User: Which surface of the target does this antibody cover? The target is a leucine-rich repeat-containing protein from Candidatus Electronema aureum, possibly one domain of it, and the binder is an Fv with a heavy and a light chain.
Target sequence: MSKEEALRRIKEAAETGATELNLDFQKLTELPLELFQLTNLTCLALVHNHLTSLPPEIVQLTNLRELWLYGNPLTSPPIEIAYKGIKAIREYFAAAKEGTKE
Starting heavy and light chains: VH: EVQLVESGGGLVQPGRSLRLSCAASGFTFSDAQMHWVRQAPGKGLEWVSGISGGGSIIGYADSVKGRFTISRDNAKNSLYLQMNSLRAEDTALYYCAKVNSDGSYGGVGLDVWGQGTMVTVSS VL: DIQMTQSPSSVSASVGDRVTITCRATQGIEDLLAWYQQKPGKAPKLLIYAADTLQSGVPSRFSGSGSGTDFTLTISSLQPEDFATYYCQQGYGVTFTFGGGTKVEIK

Co-folded model of the target and the binder:
Amino acid sequence: MSKEEALRRIKEAAETGATELNLDFQKLTELPLELFQLTNLTCLALVHNHLTSLPPEIVQLTNLRELWLYGNPLTSPPIEIAYKGIKAIREYFAAAKEGTKE
Amino acid sequence: EVQLVESGGGLVQPGRSLRLSCAASGFTFSDAQMHWVRQAPGKGLEWVSGISGGGSIIGYADSVKGRFTISRDNAKNSLYLQMNSLRAEDTALYYCAKVNSDGSYGGVGLDVWGQGTMVTVSS
Amino acid sequence: DIQMTQSPSSVSASVGDRVTITCRATQGIEDLLAWYQQKPGKAPKLLIYAADTLQSGVPSRFSGSGSGTDFTLTISSLQPEDFATYYCQQGYGVTFTFGGGTKVEIK
């Protein structure tokens, strides 16, 4: 199962303190929550998965400078936001959080 | 000012090896995805290899896979290309290039290029 | 590997002309396409990335369009400094491919 392989790579990255994680071609429909504990990541590769959205937890990766999203059927954030870079993605989630709080 | 300066080219016989270097300045090298692109005399551009800012995500063109090794030393702001088992078809001007800082794409545009270093492989 | 086919291989044009160059990918690449200009003896210069986004410092007479497999670079009014060879490039992550190039020559 590609989720199991993704979890294995995440566990290895946590153990080694890796700053880059390659999860290309893992058939992921969602990101494992364990991913968001890897706060040292500067590059996360998610090319050619099945992601329709990024979870707001992506903003917990505060050192992330490269997020490779090619080949995913993203609708949230919209492709136009995602192409503006990780800063725009963080702003998208910040605005969505403000718009939904009561 | 952002600069890339390649070195290490030269004339070499087939089957021999060369190591190219690219010295980077004017930007945070460890944040930048880097590439080697070559151009044979009178021909078009050919992508050779790419490497992530941290150095652990690497790609190679099929024509060089198994013979060339890209690497970087972020402490020295340097990119390298080890070229083994050189062939006549590897004769080209080799450019070092930096991906633009629009990182969510995974680096689709090469916004800074060096002037290149010439590699000539002939008997 | 994804292959990129550029057409035409060359264009003969006059200053002031509208020039259109096309690039076709062998499979869908979304908008992951860049355009470059190269003059003899010089390194390539990035013009467009993300299919339609103008690189900083590039004149607005250059524009890009397309998505999926078919892409176009347009020069709205050719200037003397625009006679050069143009390349498209696709890529994602650390893996790229260039088109074969289009030479724009003075008529």
């Amino acid at each position: 199962m590609s989720k199991e392989e993704a979890l294995r790579r995440i566990k290895e990255a946590a153990e080694t303190g890796a700053t880059e994680l390659n999860l290309d071609f893992q058939k992921l429909t969602e990101l494992p929550l364990e991913l968001f504990q890897l706060t040292n990541l500067t590059c996360l590769a998610l090319v050619h998965n099945h992601l329709t959205s990024l979870p707001p937890e992506i903003v917990q990766l505060t050192n992330l400078r490269e997020l490779w999203l090619y080949g995913n059927p993203l609708t949230s954030p919209p492709i136009e936001i995602a192409y503006k870079g990780i800063k725009a993605i963080r702003e998208y989630f910040a605005a969505a959080k403000e718009g939904t709080k009561e | 000012e952002v600069q890339l300066v390649e070195s290490g080219g030269g004339l070499v016989q087939p089957g021999r090896s060369l190591r190219l270097s690219c010295a980077a300045s004017g930007f945070t090298f460890s944040d930048a995805q880097m590439h080697w692109v070559r151009q044979a005399p009178g021909k078009g551009l050919e992508w050779v290899s790419g490497i992530s800012g941290g150095g652990s995500i690497i790609g190679y063109a099929d024509s060089v896979k198994g013979r060339f090794t890209i690497s970087r030393d972020n402490a020295k702001n340097s990119l390298y290309l080890q070229m083994n088992s050189l062939r006549a078809e590897d004769t080209a001007l080799y450019y070092c290039a930096k991906v633009n800082s629009d990182g969510s794409y995974g680096g689709v545009g090469l916004d800074v290029w060096g002037q290149g270093t010439m590699v000539t492989v002939s008997s | 590997d994804i292959q990129m086919t550029q057409s035409p291989s060359s264009v003969s044009a006059s200053v002031g002309d509208r020039v259109t160059i096309t690039c076709r990918a062998t499979q869908g690449i979304e908008d992951l396409l860049a355009w470059y200009q190269q003059k003899p003896g010089k390194a390539p210069k990035l013009l467009i990335y993300a299919a339609d986004t103008l690189q900083s410092g590039v004149p607005s007479r250059f524009s890009g369009s397309g998505s999926g497999t078919d892409f176009t670079l347009t020069i709205s009014s050719l200037q003397p400094e625009d006679f050069a060879t143009y390349y498209c490039q696709q890529g994602y992550g650390v893996t790229f491919t260039f088109g074969g190039g289009t030479k724009v020559e003075i008529k």

Advisor: It covers a patch running from Glu20 and Asn22, across Glu66 and Trp68, to Tyr70 and the helix around Tyr83. In the starting model, the heavy chain's second loop (CDR-H2) lines up on Glu20, heavy Asp31 forms a salt bridge with target Arg65, and the light chain leans on Tyr70 and Tyr83. Residues are counted straight along each chain. The structures and binding outcomes discussed here all come from computer prediction, not from experiments.

User: Take a variant with heavy G54D in CDR-H2 plus light Y92R and G93K in CDR-L3. Is this combination likely to be harmful to binding?

Advisor: Yes, likely very harmful: predicted binding is far worse, so the starting design remains the best design so far. Heavy Gly54 offers a backbone hydrogen bond to target Glu20, and light Tyr92 rests on Val47, His48 and Tyr70. The model finds no reliable pose for the variant, so its new contacts can't be read. One plausible problem is that Asp54 brings a negative charge towards Glu20, which is also negative.

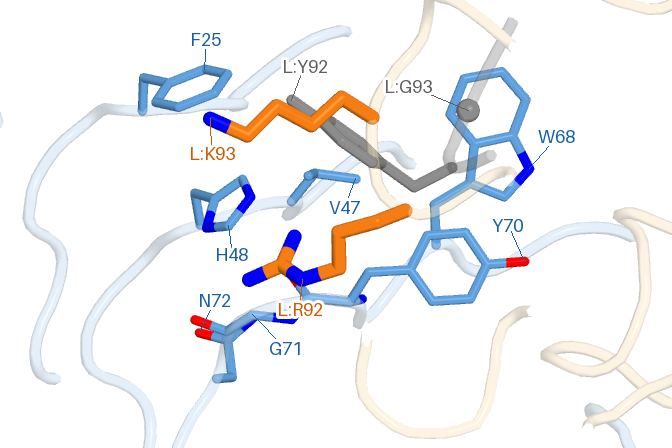
Light Y92R and G93K laid onto the earlier design's pose, old side chains gray and new ones orange, with target residues including Val47, His48 and Tyr70 in blue. Dashes in these pictures mark polar contacts in a single prediction; a bond that most other predictions lack is treated as absent in the text.

User: Next, heavy S52K and G54H, both in CDR-H2. Is binding gained or reduced?

Advisor: Reduced, and by a lot, according to the prediction; the pair is dropped. Ser52 hydrogen-bonds to Glu20 and touches Trp68, while Gly54 uses its backbone to reach Glu20. The variant again has no dependable pose. Lysine's positive charge might seem to suit Glu20, but both new side chains are much larger, and this close-fitting loop may lack room for them.

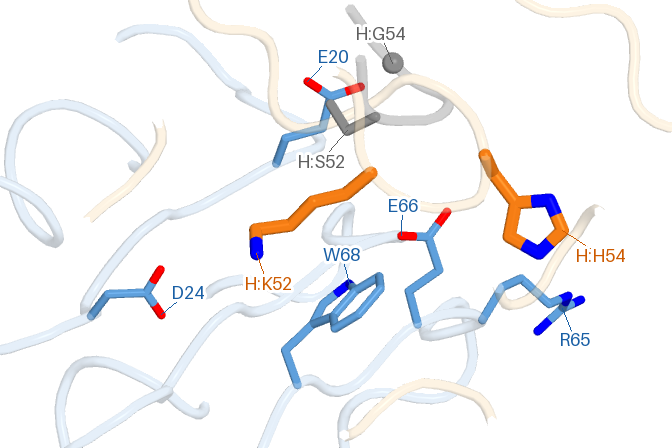
Heavy S52K and G54H, with target Glu20, Glu66 and Trp68 among the residues drawn.

User: Imagine a version that differs from the best design so far only by heavy D31E in CDR-H1 and D102T in CDR-H3. How would its affinity compare?

Advisor: Much lower affinity than the reference, by prediction, so neither mutation is kept. Asp31 pairs with target Arg65, and Asp102 only grazes Lys84 and Gly85. Glutamate keeps the negative charge but is longer, which may disturb a pairing that suits aspartate. With no trustworthy pose and two mutations together, the blame can't be assigned.

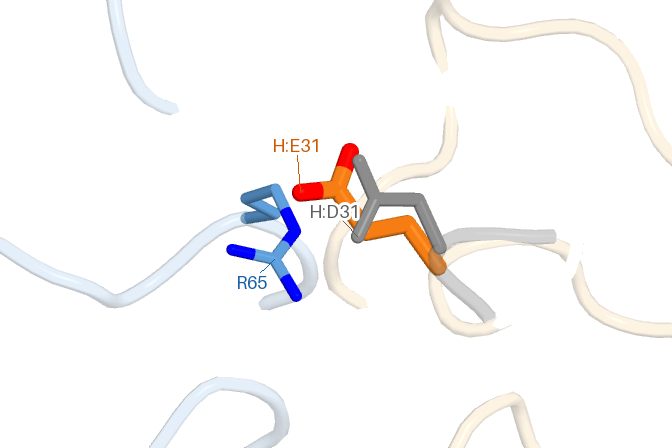
Heavy D31E laid onto the earlier design's pose, beside target Arg65.

User: If it isn't too much trouble, could you tell me whether heavy A32D (CDR-H1), heavy S56H (CDR-H2) and light Y92W (CDR-L3) are together likely to hurt the interaction?

Advisor: Yes, they likely hurt it badly, and the starting design still leads. Heavy Ala32 has no steady target contact, Ser56 hydrogen-bonds to Glu20 through both backbone and side chain, and light Tyr92 sits against Val47, His48 and Tyr70. No convincing pose emerges for the variant. Tryptophan is aromatic like tyrosine but bulkier, so it may not fit the same space.

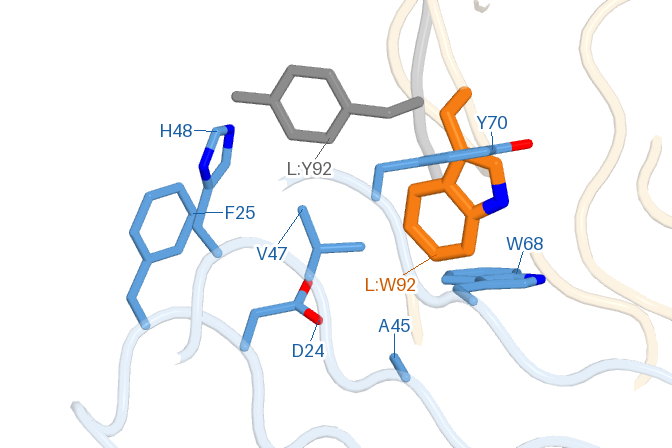
Light Y92W laid onto the earlier design's pose, near target Val47, His48, Trp68 and Tyr70.

User: True or false: heavy Q33R in CDR-H1 with light D31R in CDR-L1 strengthens binding.

Advisor: True, binding is predicted to improve, and this variant becomes the best design so far. Heavy Gln33 only brushed Glu66 and Trp68; Arg33 now lies firmly against Trp68. Light Asp31 touched Tyr83, whereas Arg31 has no steady contact in this model. Heavy Ser104 also loses its contacts with Gly85 and Ile86. A positive charge near Glu66 is a reasonable explanation, but the two mutations weren't separated.

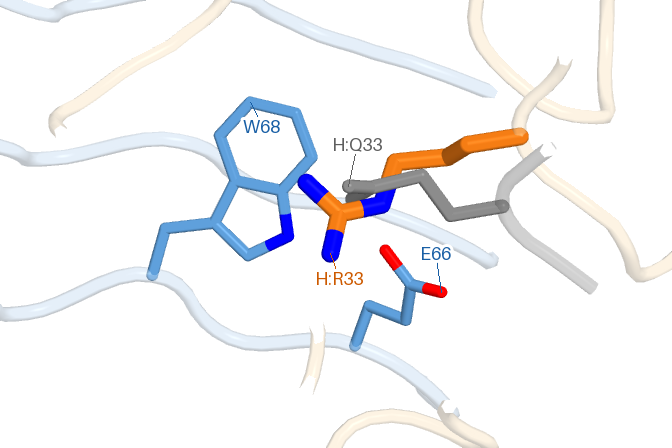
Heavy Q33R beside target Glu66 and Trp68.

User: From that design, is the trio heavy R33K, I57M (CDR-H2) and Y105F (CDR-H3) likely to be harmful?

Advisor: Yes, likely harmful; the prediction is worse, and the two-arginine design stays. Lys33 touches Glu66 and Trp68. Met57 keeps Asn22 and Trp68, gives up Glu20 and reaches Cys43 and Ala45. Phe105 still covers Tyr70 and Tyr83, but the backbone hydrogen bonds Tyr105 made to them are gone. The whole pose shifts, so those losses may contribute without showing which mutation matters.

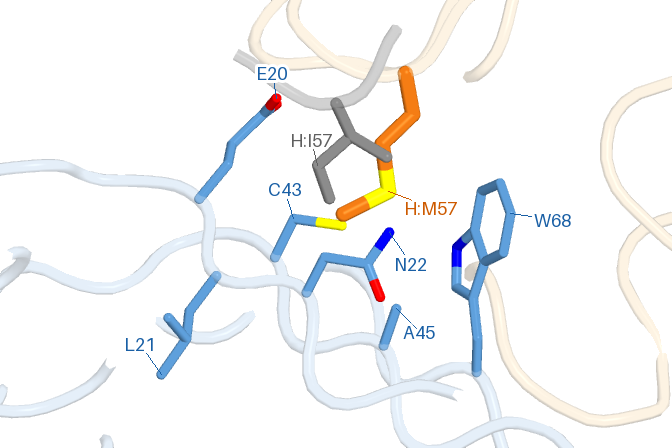
Heavy I57M, with target Glu20, Asn22, Ala45 and Trp68 among the residues drawn.

User: Is binding gained or reduced with heavy G53S in CDR-H2 plus G107H and L110M in CDR-H3?

Advisor: Gained, by prediction, and all three carry forward. Gly53 gave a backbone hydrogen bond to Glu20; Ser53 instead hydrogen-bonds to Glu66. In the shifted pose, heavy Arg33 forms a salt bridge with Glu66, joining opposite charges, which may help. His107 and Met110 touch nothing on the target, just like the residues they replace, so their share is unknown.

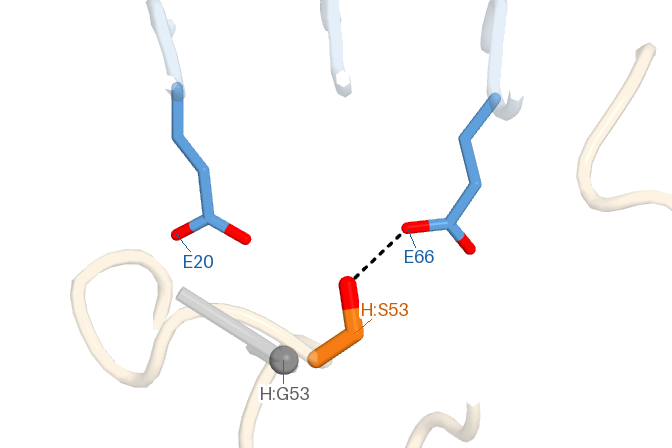
Heavy G53S near target Glu20 and Glu66.

User: Imagine a version differing from this new best only by heavy Y105M and G106I, both in CDR-H3, and light L32Y in CDR-L1. How would its affinity compare?

Advisor: Far lower than the reference, the model suggests, so it is set aside. Tyr105 had spread over Leu69, Tyr70, Ile79, Ala82 and Tyr83; Met105 touches only Leu67. Ile106 loses the light contacts Gly106 had, while light Tyr32 keeps Tyr70 and adds Tyr83. Losing the aromatic ring's broad contact is a likely factor, though not an isolated one.

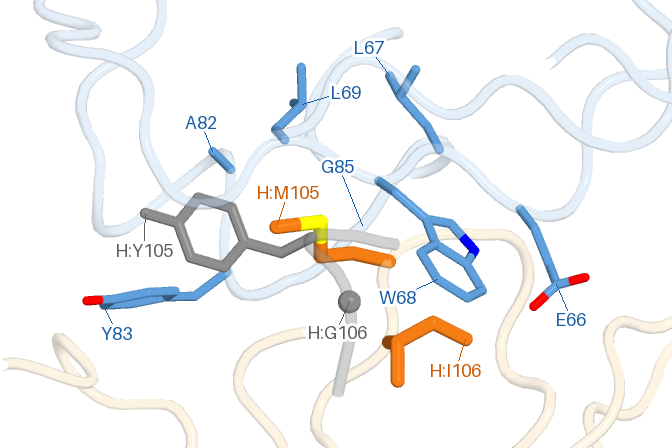
Heavy Y105M and G106I, with target Leu67, Leu69, Ala82 and Tyr83 among the residues drawn.

User: If it isn't too much trouble, would heavy S56F (CDR-H2), heavy Y105S (CDR-H3) and light V94Q (CDR-L3) hurt the interaction?

Advisor: Yes, they likely hurt it severely, so the best design so far is unchanged. Phe56 keeps the backbone hydrogen bond to Glu20 but loses the one from serine's side chain. Ser105 touches Trp68 and shares a backbone hydrogen bond with Tyr83, yet the wide packing is gone. Light Gln94 loses Val94's contact with Phe25. Serine is probably too small to fill tyrosine's place, though three mutations changed at once.

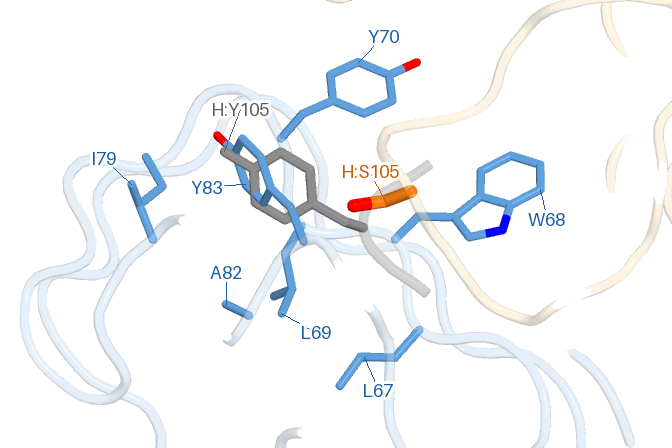
Heavy Y105S near target Trp68, Leu69, Tyr70, Ile79 and Tyr83.

User: True or false: heavy G54A and S56T in CDR-H2, together with Y105D in CDR-H3, strengthen binding.

Advisor: False; binding is predicted to get much weaker, and the variant is rejected. Ala54 and Thr56 keep their hydrogen bonds to Glu20 and even add packing there. Asp105 hydrogen-bonds to the backbone of Leu69 and Tyr70 but no longer covers Ile79, Ala82 or Tyr83. A small, charged side chain seems a poor substitute for an aromatic one on that greasy surface.

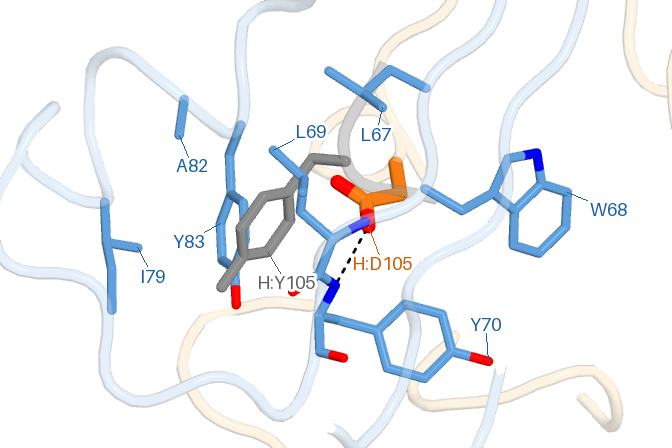
Heavy Y105D near target Trp68, Leu69, Tyr70, Ile79 and Tyr83.

User: Is the single mutation heavy A32Y, in CDR-H1, likely to be harmful?

Advisor: No, likely beneficial: the prediction is better, and Tyr32 joins the best design so far. Neither Ala32 nor Tyr32 steadily touches the target, and no other contact changes. The mutation stands alone, so the gain belongs to it, but the contacts don't explain it.

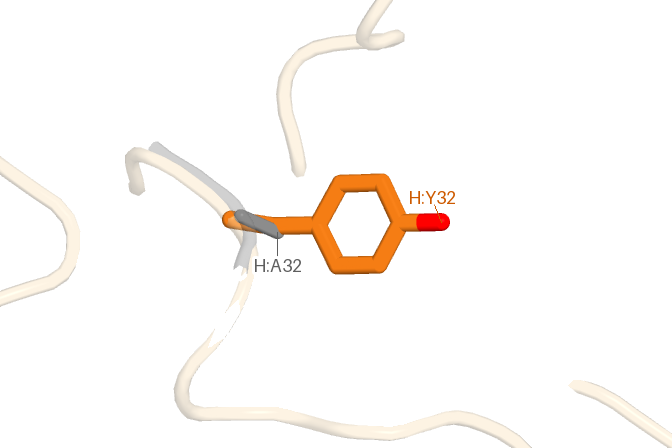
Heavy A32Y, with no target residue close enough to be drawn.

User: Is binding gained or reduced with heavy G103D (CDR-H3), light R31H (CDR-L1) and light T53N (CDR-L2)?

Advisor: Reduced, strongly so in the prediction, and none is kept. Asp103 actually gains contacts, packing on Gly85 and Ile86 and hydrogen-bonding to the backbone of Ile86 and Lys87. Light His31 still touches Tyr83, as Arg31 did, and position 53 touches nothing either way. Heavy Ile57 loses Asn22, but the contacts don't account for so large a drop.

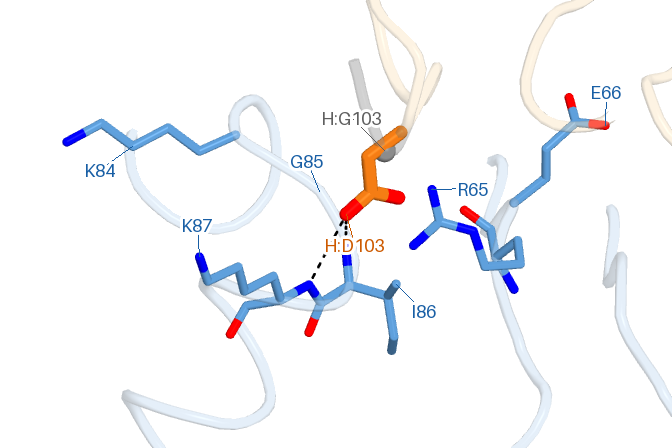
Heavy G103D, with target Lys84, Gly85, Ile86 and Lys87 among the residues drawn.

User: Imagine a version differing from the best design so far only by light T95L in CDR-L3. How would its affinity compare?

Advisor: Lower affinity than the reference, by prediction, so Thr95 stays for now. Neither threonine nor leucine steadily touches the target. Nearby, though, light Tyr92 loses a backbone hydrogen bond to His48 and Val94 loses Phe25. The mutation may therefore act indirectly, through its neighbours.

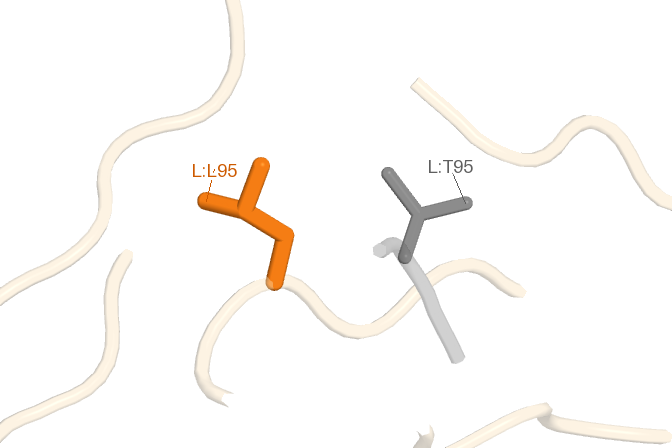
Light T95L, with no target residue close enough to be drawn.

User: If it isn't too much trouble, does light T95L hurt the interaction when it comes with light F96S, also in CDR-L3, and heavy I58T in CDR-H2?

Advisor: No, this combination should actually help; it is predicted better and becomes the best design so far. None of the three new side chains steadily touches the target, and Ser96 gives up Phe96's faint contact with Tyr70. Light Tyr92 trades His48 and Gly71 for Val47, and light Gly28 adds a backbone hydrogen bond to Tyr70. Since T95L alone looked worse, its companions apparently compensate, but which one does so is unclear.

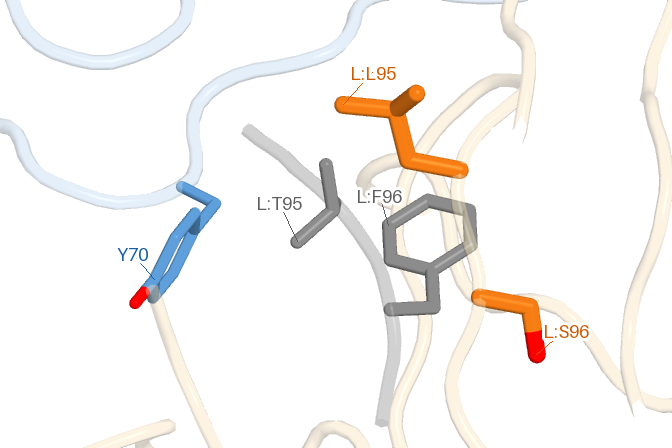
Light T95L and F96S near target Tyr70.

User: True or false: heavy I57T in CDR-H2 with Y105M in CDR-H3 strengthens binding.

Advisor: False; binding is predicted to become far weaker, so both are discarded. Thr57 keeps Trp68 but loses Asn22. Met105 still covers Leu69, Ala82 and Tyr83, but loses Tyr70, Ile79 and the backbone hydrogen bond with Leu69. Both replacements give up contact, which may explain the drop, though not how much each contributes.

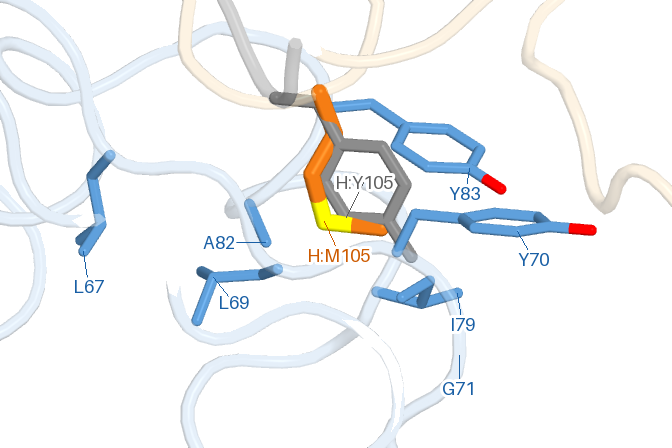
Heavy Y105M, with target Leu69, Tyr70, Ile79 and Tyr83 among the residues drawn.

User: Which design finishes best, and what does this target want from a binder?

Advisor: The best overall is the variant that added heavy I58T with light T95L and F96S, and it is predicted to bind far better than the start.
Final heavy and light chains: VH: EVQLVESGGGLVQPGRSLRLSCAASGFTFSDYRMHWVRQAPGKGLEWVSGISSGGSITGYADSVKGRFTISRDNAKNSLYLQMNSLRAEDTALYYCAKVNSDGSYGHVGMDVWGQGTMVTVSS VL: DIQMTQSPSSVSASVGDRVTITCRATQGIERLLAWYQQKPGKAPKLLIYAADTLQSGVPSRFSGSGSGTDFTLTISSLQPEDFATYYCQQGYGVLSTFGGGTKVEIK

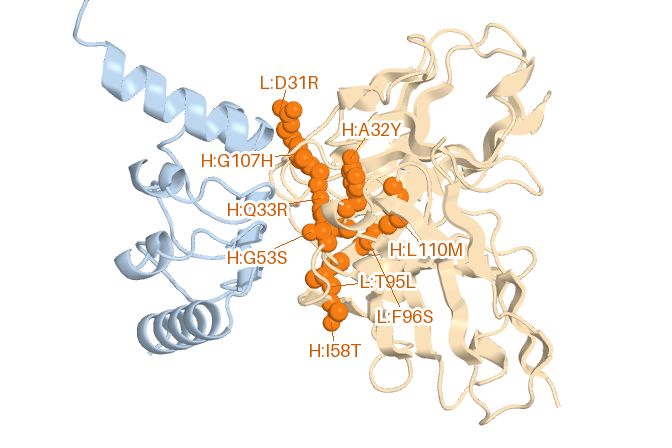
The whole final complex, target pale blue and binder pale orange, with side chains that differ from the start shown as orange spheres.

The predictions favor a small, close-fitting CDR-H2 against Glu20: serines at heavy 52, 53 and 56, and glycines at 54 and 55, supply hydrogen bonds from backbone or side chain. Larger or charged residues at 52, 54 and 56 appear only in losing combinations. Heavy Ile57 suits Asn22 and Trp68; methionine and threonine there also lost, always in company.

Near the target's charges, they favor heavy Arg33 for Glu66 and heavy Asp31 for Arg65. Lysine and glutamate, the like-charged swaps, each lost alongside other mutations.

The clearest pattern is at heavy 105, where tyrosine covers Leu69 through Tyr83. Phenylalanine, methionine, serine and aspartate all came out worse, though never tested alone. On the light chain, Tyr92 is worth keeping against Val47 and Tyr70, since arginine and tryptophan appeared only in failing sets.

Finally, avoid judging by contacts alone. Heavy A32Y helped without touching the target, and G103D gained contacts in a variant that fared far worse.